Engineer: The target is an ATP-binding protein, and the design is a 72-residue minibinder.

Target sequence: MVIPLGIQAMDEPRSAPSRYSAAWGVAGIPIADARGAVRTLLARAGHHPDRQPNQDAQLVVSELVTNAIRHAPGPGALLLELSADGARLTVTVRDSSAHEPLPREPDPRRAGGHGLHLVTRLCEQVRTVPAGEGKRIVARLLLDSGAEAGS

Starting binder: QNVKINFKGFSAEELKEFGEQYEERLEILAELDEENEDFYEDERNFRKSLLKQIRKELRENYGIEYEFEAIQ

A model of the two together, with the target as the first chain:
Amino acid sequence: MVIPLGIQAMDEPRSAPSRYSAAWGVAGIPIADARGAVRTLLARAGHHPDRQPNQDAQLVVSELVTNAIRHAPGPGALLLELSADGARLTVTVRDSSAHEPLPREPDPRRAGGHGLHLVTRLCEQVRTVPAGEGKRIVARLLLDSGAEAGS
Amino acid sequence: QNVKINFKGFSAEELKEFGEQYEERLEILAELDEENEDFYEDERNFRKSLLKQIRKELRENYGIEYEFEAIQ
Repeated sequence: MVIPLGIQAMDEPRSAPSRYSAAWGVAGIPIADARGAVRTLLARAGHHPDRQPNQDAQLVVSELVTNAIRHAPGPGALLLELSADGARLTVTVRDSSAHEPLPREPDPRRAGGHGLHLVTRLCEQVRTVPAGEGKRIVARLLLDSGAEAGS
Repeated sequence: QNVKINFKGFSAEELKEFGEQYEERLEILAELDEENEDFYEDERNFRKSLLKQIRKELRENYGIEYEFEAIQ
């Protein structure tokens, strides 16, 4: 039997997963499961649930997934990605609304009126991009101000 | 669900706005659950806990008694 190359030579927590993805059909996804996924992903990377960045991320995931379900019943997806330095989380939520998405003010001083105001307050960047017959909302949170604040 | 909102830097107006948004979302989830056998019960309870935090913040730090029907 041959031992795989050197991958087992490290014992660093850094080997924890840095991504999570889930997709749902017409029935949707339990939003609490999505919150649990980001809670766990961040905890494994050292951002523990009793700390504000983990809690902020759970709020963001809750808002974005609820927003996708509200726009239309139908397939959707959630993608969570940690940056290599662990300082940022990117949350991507896709829906498959075949109907023209409800207007979201392009730069909403009133983004809160559309349910994304909290997301814009918690994230350093929030974008909505067309994706096939639906859209993707991409939000990036700063988790650790020590590495890349504001970039 | 022990998620806490960090209210630092939020005005009373923003807190009312967030509370109204959470209430709207809770109503939407409740309507969906009429057809889905409480599929979103955990999320609805999560949002009720957030509304209670907002109400408490408005009362304690702004002197505003603000009512949310979803948590009466």

Where does it sit?

Analyst: On a mostly helical surface. The binder's opening loop runs past target Gln55 and Leu59, its first helix faces target Glu63, Arg70 and His117, and its second covers target Ile31, Arg35 and Ser62. All structures and outcomes here are computed, not measured.

Engineer: How does Leu32Ser compare with the starting binder?

Analyst: It is predicted to underperform, so the start remains the working design. Leu32, in the first helix, grazes target Ile69, while serine has no steady contact. Binder Phe39 also loses target Gly28 and Ile29, so leucine may help support the neighbouring packing.

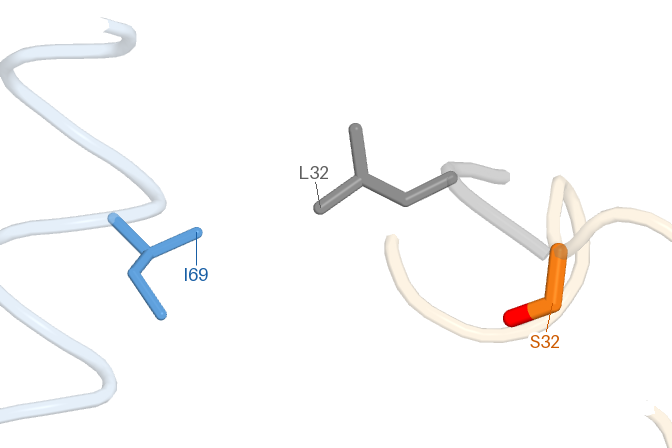
Leu32Ser beside target Ile69, with the old side chain gray, the new one orange and the target blue. Here and below, any dashes link polar atoms that lie close in one sampled model; the discussion ignores those that don't recur across predictions.

Engineer: How do Lys4Arg, Arg25Gln and Phe39Leu alter the interaction?

Analyst: The modelled interaction is enhanced, and all three enter the working design. In the first helix, Gln25 trades a salt bridge with target Glu63 for a hydrogen bond and gives up bonds to the target backbone, but removes a positive charge near target Arg70. That relief may help, though it isn't isolated. Binder Arg4 keeps the loop's backbone bonds, and Leu39 retains only target Pro30.

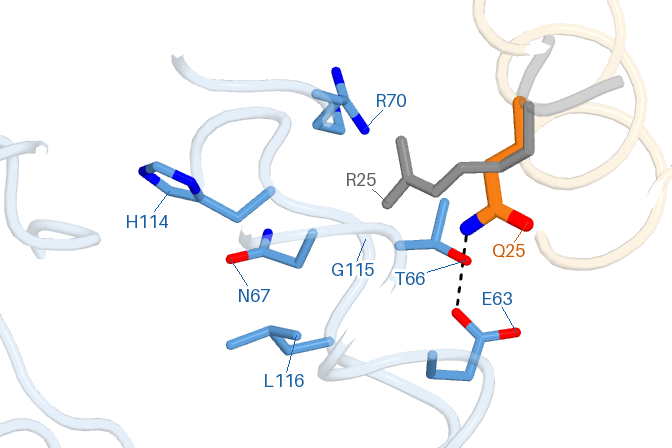
Arg25Gln with target Glu63, Thr66, Arg70, His114 and Gly115.

Engineer: Which way does binding move with Glu24Asp, Leu39Ala and Asp42His?

Analyst: Downward, by prediction, so they are dropped. The shorter Asp24 loses the salt bridge to target Arg70, and Ala39 no longer reaches target Pro30. Either loss could matter. Binder position 42 stays marginal with both side chains.

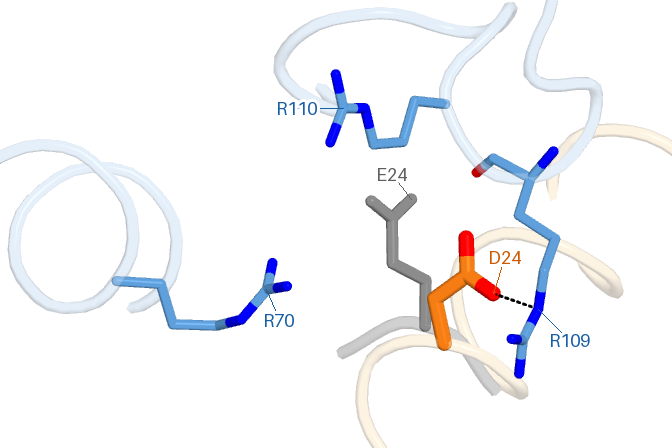
Glu24Asp near target Arg70, Arg109 and Arg110.

Engineer: Is the binder improved by Ile28Ser?

Analyst: It appears so in the model, and the mutation is kept. Isoleucine in the first helix only rests against target Arg70. Serine keeps that contact and adds a hydrogen bond, while binder Gln25 also settles against the arginine. A small hydroxyl group probably suits this charged neighbour better.

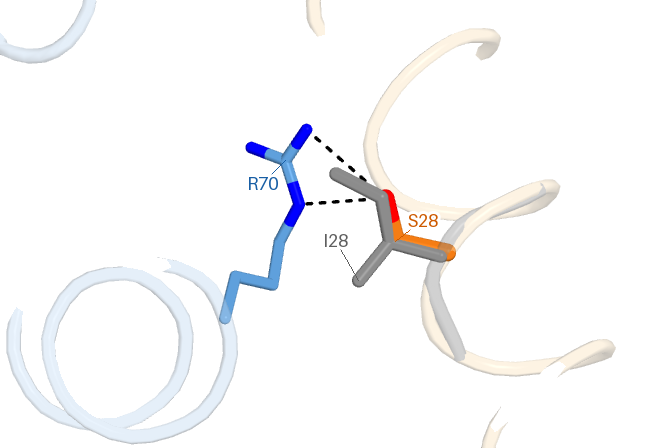
Ile28Ser beside target Arg70.

Engineer: Would Gln1Ser, Phe10Tyr and Tyr22Leu outcompete the working design?

Analyst: Plausibly not; the predictions look evenly matched, so nothing is adopted. Either ring at binder position 10 lies against target Arg121, and position 1 stays peripheral. Leu22 gives up only faint contacts with target Leu59, Glu63 and Leu118.

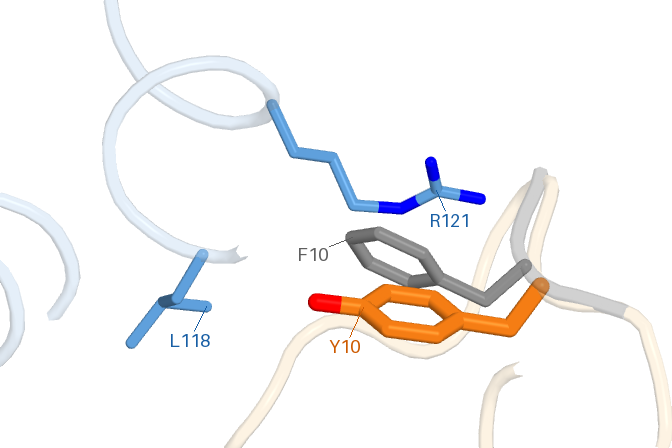
Phe10Tyr with target Leu118 and Arg121.

Engineer: How's binding affected by Asn6Lys?

Analyst: Very negatively, in the prediction, and Asn6 stays. Lysine still meets target Gln52, but a hydrogen bond to target Glu148 gives way to a backbone bond with target Asp56. Binder Val3 loses target Gln55, Gln58 and Leu59 as binder Ile5 moves in, suggesting an unfavourable rearrangement of the loop.

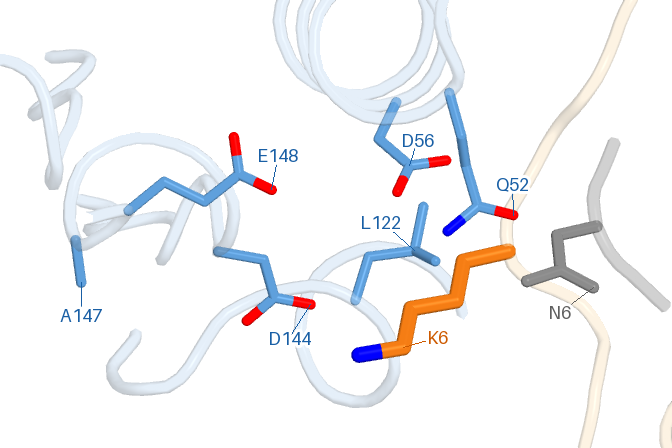
Asn6Lys near target Gln52, Asp56 and Glu148.

Engineer: How do Asn6Tyr, Lys8Phe and Tyr22Glu compare with the working design?

Analyst: They are expected to underperform badly and are discarded. No reliable pose emerges, so the new contacts are unknown. Removing Asn6's bond to target Glu148, or placing an acid near target Glu63, could contribute.

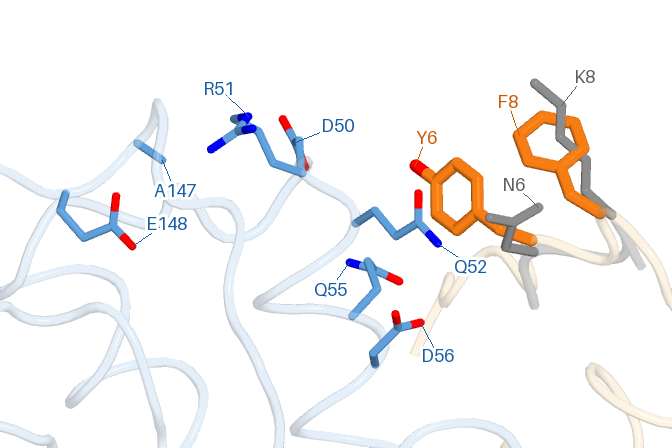
Asn6Tyr and Lys8Phe near target Gln52, Asp56 and Glu148.

Engineer: What do Gln1Tyr, Val3Gln and Tyr40Thr do to the interaction?

Analyst: The computed interaction is greatly diminished, so they aren't kept. The binder cannot be placed with confidence. Previously, Val3 nestles against target Gln55, Gln58 and Leu59, and Tyr40 covers target Ile31 and Ile69. Both patches may need that nonpolar surface, but the mutations can't be separated.

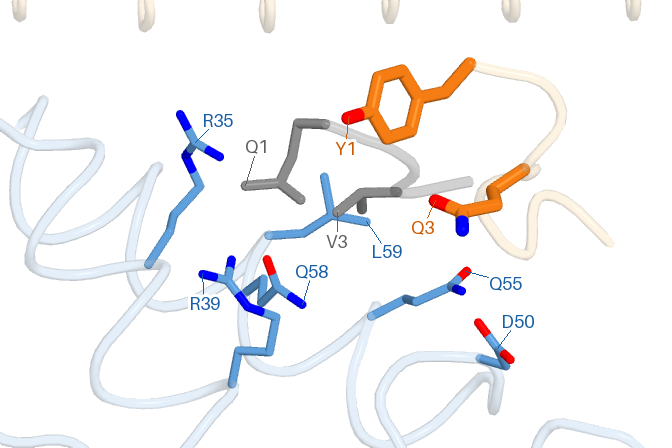
Val3Gln and Gln1Tyr, laid onto the earlier design's pose, with target Arg39, Gln55, Gln58 and Leu59.

Engineer: In which direction do Phe18Tyr, Gln25His and Leu29Gln take binding?

Analyst: Sharply downward in the model, and the working design stands. The pose shifts with these first-helix changes. Tyr18 loses target His117, His25 loses target Glu63 and Thr66, and Gln29 leaves Thr66 to hydrogen-bond with target Arg70. That new bond apparently cannot offset the disruption.

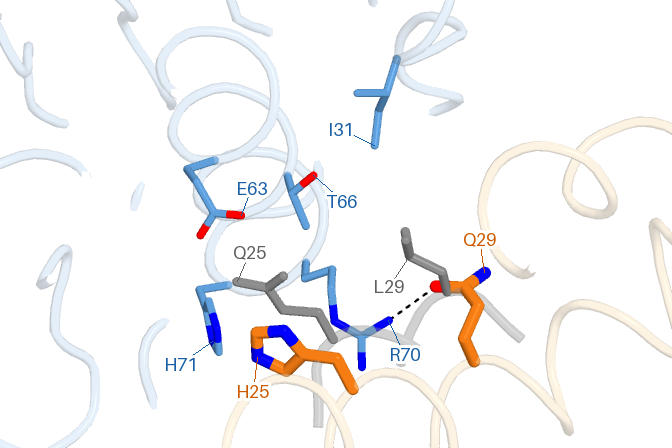
Gln25His and Leu29Gln with target Glu63, Thr66 and Arg70.

Engineer: Does Phe10Tyr alone improve the binder?

Analyst: It appears not; predicted binding is about the same, and Phe10 stays in this step. Both rings rest on target Arg121, and the added hydroxyl finds no new partner.

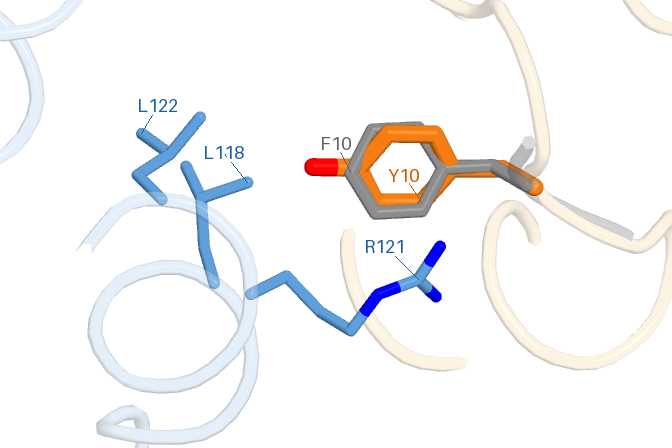
Phe10Tyr beside target Leu118, Arg121 and Leu122.

Engineer: Would Gln1Ser alone outcompete the working design?

Analyst: Plausibly not; they are modelled as about equal, so Gln1 remains. This terminal residue only brushes target Arg35, Arg39 and Gln58, and serine still brushes Arg39. There seems little to lose.

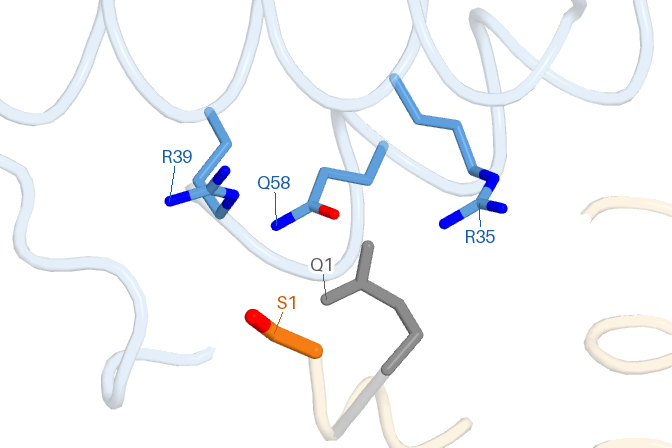
Gln1Ser near target Arg35, Arg39 and Gln58.

Engineer: How's binding affected by Glu14Pro, Ser28Val and Leu50Phe?

Analyst: Negatively, by a large predicted margin, so none is retained. Without a dependable pose, the cause is uncertain. Proline removes Glu14's bonds to target His117 and Arg121 and may distort the helix. Valine lacks the hydroxyl for target Arg70, and phenylalanine may crowd target Leu59.

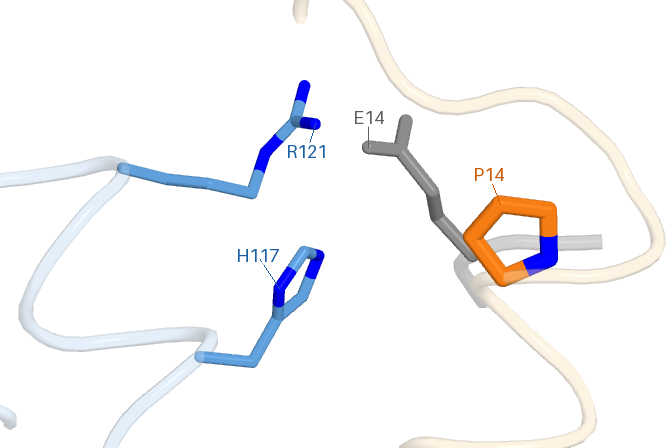
Glu14Pro with target His117 and Arg121.

Engineer: How does a variant with Tyr22Asn, Leu32Glu and Arg47Glu compare?

Analyst: It is predicted to fall far short and is set aside. Its pose is unresolved. Arg47, in the second helix, hydrogen-bonds to target Ser62 and Thr66, and glutamate there might be repelled by target Glu63. The other mutations replace lightly contacting residues but could matter too.

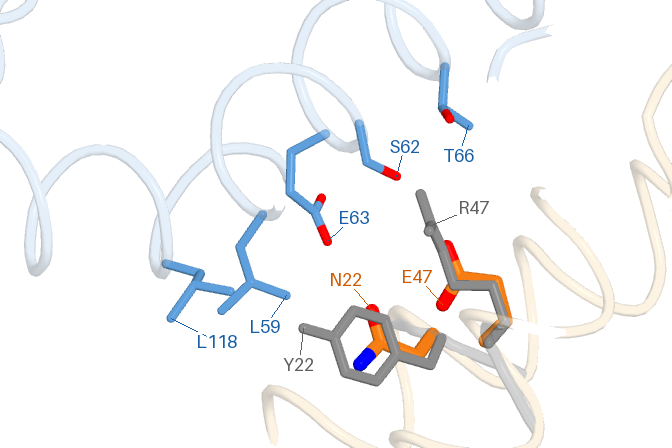
Arg47Glu and Tyr22Asn, laid onto the earlier design's pose, with target Ser62, Glu63 and Thr66.

Engineer: How do Lys8Trp, Leu29Glu and Phe46Met alter the interaction?

Analyst: It is much diminished in the prediction, so they are dropped. Glu29 swaps contact with target Thr66 for a salt bridge to target Arg70, and Trp8 only skims target Arg121. Met46 keeps target Arg35 but loses target Leu59, as does binder Val3. Lost nonpolar packing may outweigh the new charge pair.

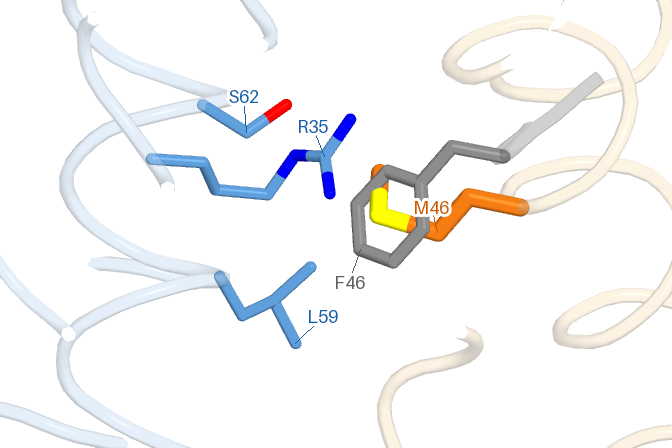
Phe46Met with target Arg35, Leu59 and Ser62.

Engineer: Which way does binding go with Phe10Tyr, Leu32Met and Arg47Lys?

Analyst: Upward, by prediction, and all three join the working design. Met32 lies against target Ile69 and Arg70, where leucine hardly reaches Ile69. Lys47 keeps the hydrogen bonds to target Ser62 and Thr66 and adds packing against the latter. Since Phe10Tyr alone is neutral, the gain probably comes from one or both of the others.

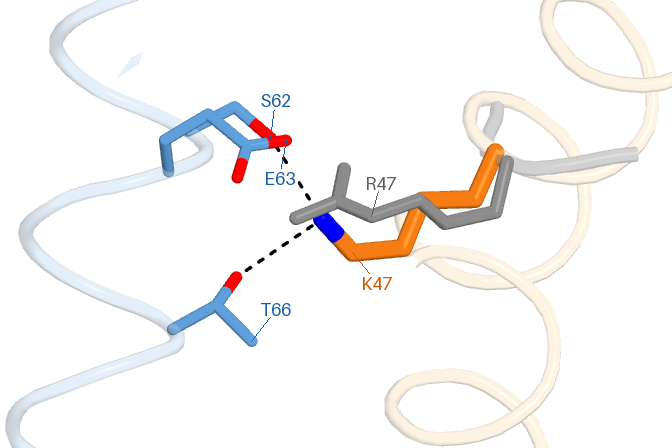
Arg47Lys beside target Ser62, Glu63 and Thr66.

Engineer: Is the binder improved by Glu17Gln, Phe18Tyr and Glu43Thr?

Analyst: It appears not; modelled binding worsens, and they aren't adopted. In the second helix, Thr43 loses glutamate's salt bridge to target Arg35 and hydrogen bond to target Ser62. Gln17 loses its bond to target His117, while Tyr18 keeps its contacts. The pose also shifts, making blame hard to assign.

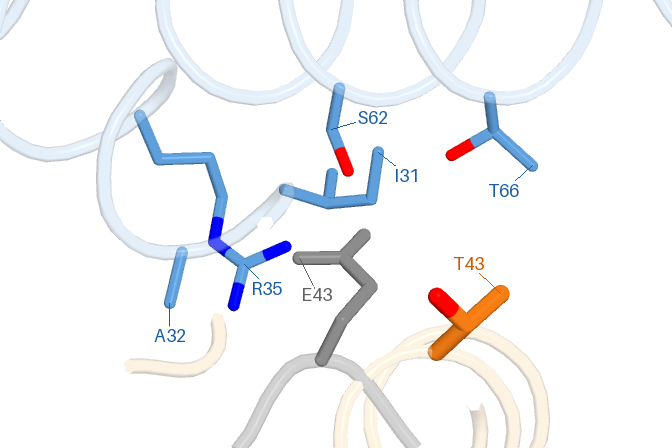
Glu43Thr with target Ile31, Arg35, Ser62 and Thr66.

Engineer: Would Glu14Asn outcompete the working design?

Analyst: Plausibly not; the predictions are level, so Glu14 stays. Asparagine loses target His117 and replaces the salt bridge to target Arg121 with a hydrogen bond. Charge seems dispensable at this first-helix position.

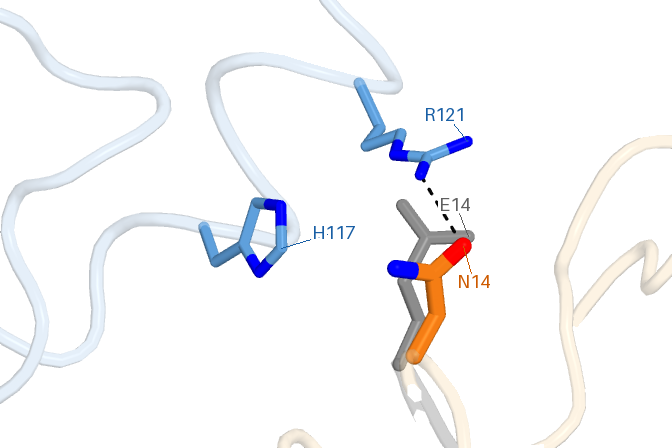
Glu14Asn beside target His117 and Arg121.

Engineer: How's binding affected by Gln1Asn, Glu14Asp and Glu43Gln?

Analyst: Negatively, in the model, so the working design holds. Asn1 gains a backbone bond to target Arg35, and Asp14 keeps target Arg121 but loses target His117. Gln43 bonds to target Ser62 and Thr66 but forfeits the salt bridge to Arg35. That loss is a plausible cause, although binder Asp42 picks up a bridge to the same arginine.

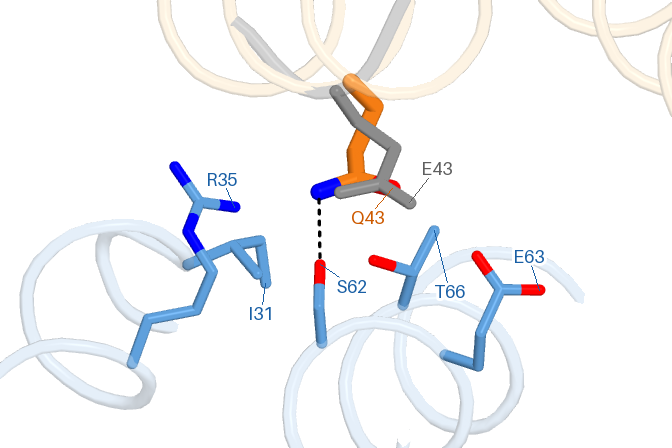
Glu43Gln, with the old binder laid onto the new pose, near target Ile31, Arg35, Ser62 and Thr66.

Engineer: Which design comes out best overall?

Analyst: The one carrying Lys4Arg, Phe10Tyr, Arg25Gln, Ile28Ser, Leu32Met, Phe39Leu and Arg47Lys. It is predicted to bind far better than the start, with a confidently modelled interface.

Final sequence: QNVRINFKGYSAEELKEFGEQYEEQLESLAEMDEENEDLYEDERNFKKSLLKQIRKELRENYGIEYEFEAIQ

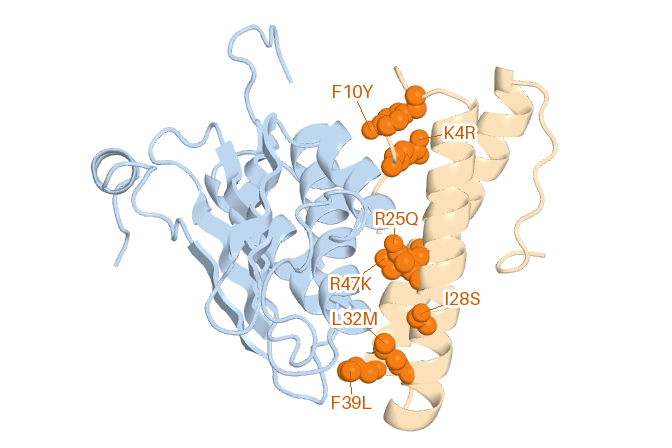
The whole final complex, with the target pale blue, the binder pale orange and side chains that differ from the start as orange spheres.

Engineer: What does this target want from a binder?

Analyst: The predictions favour nonpolar cover on two patches: binder Val3, Phe46 and Leu50 over target Leu59, and binder Leu29, Met32 and Tyr40 around target Ile31 and Ile69. Beside target Arg70, they favour a small hydrogen-bonding residue at binder position 28 and a neutral amide at 25. They also favour an acid at binder position 43 for target Arg35, and a long basic residue at 47 for target Ser62 and Thr66. Of these, only Ser28 is supported by a lone mutation.

Binder position 1 tolerates serine, 10 takes phenylalanine or tyrosine, and 14 accepts asparagine. The predictions argue against lysine at 6 and serine at 32. Less certainly, because those mutations come in groups, they disfavour acids near target Glu63, shortening binder residues 24 and 39, and trading nonpolar packing for an extra polar bond.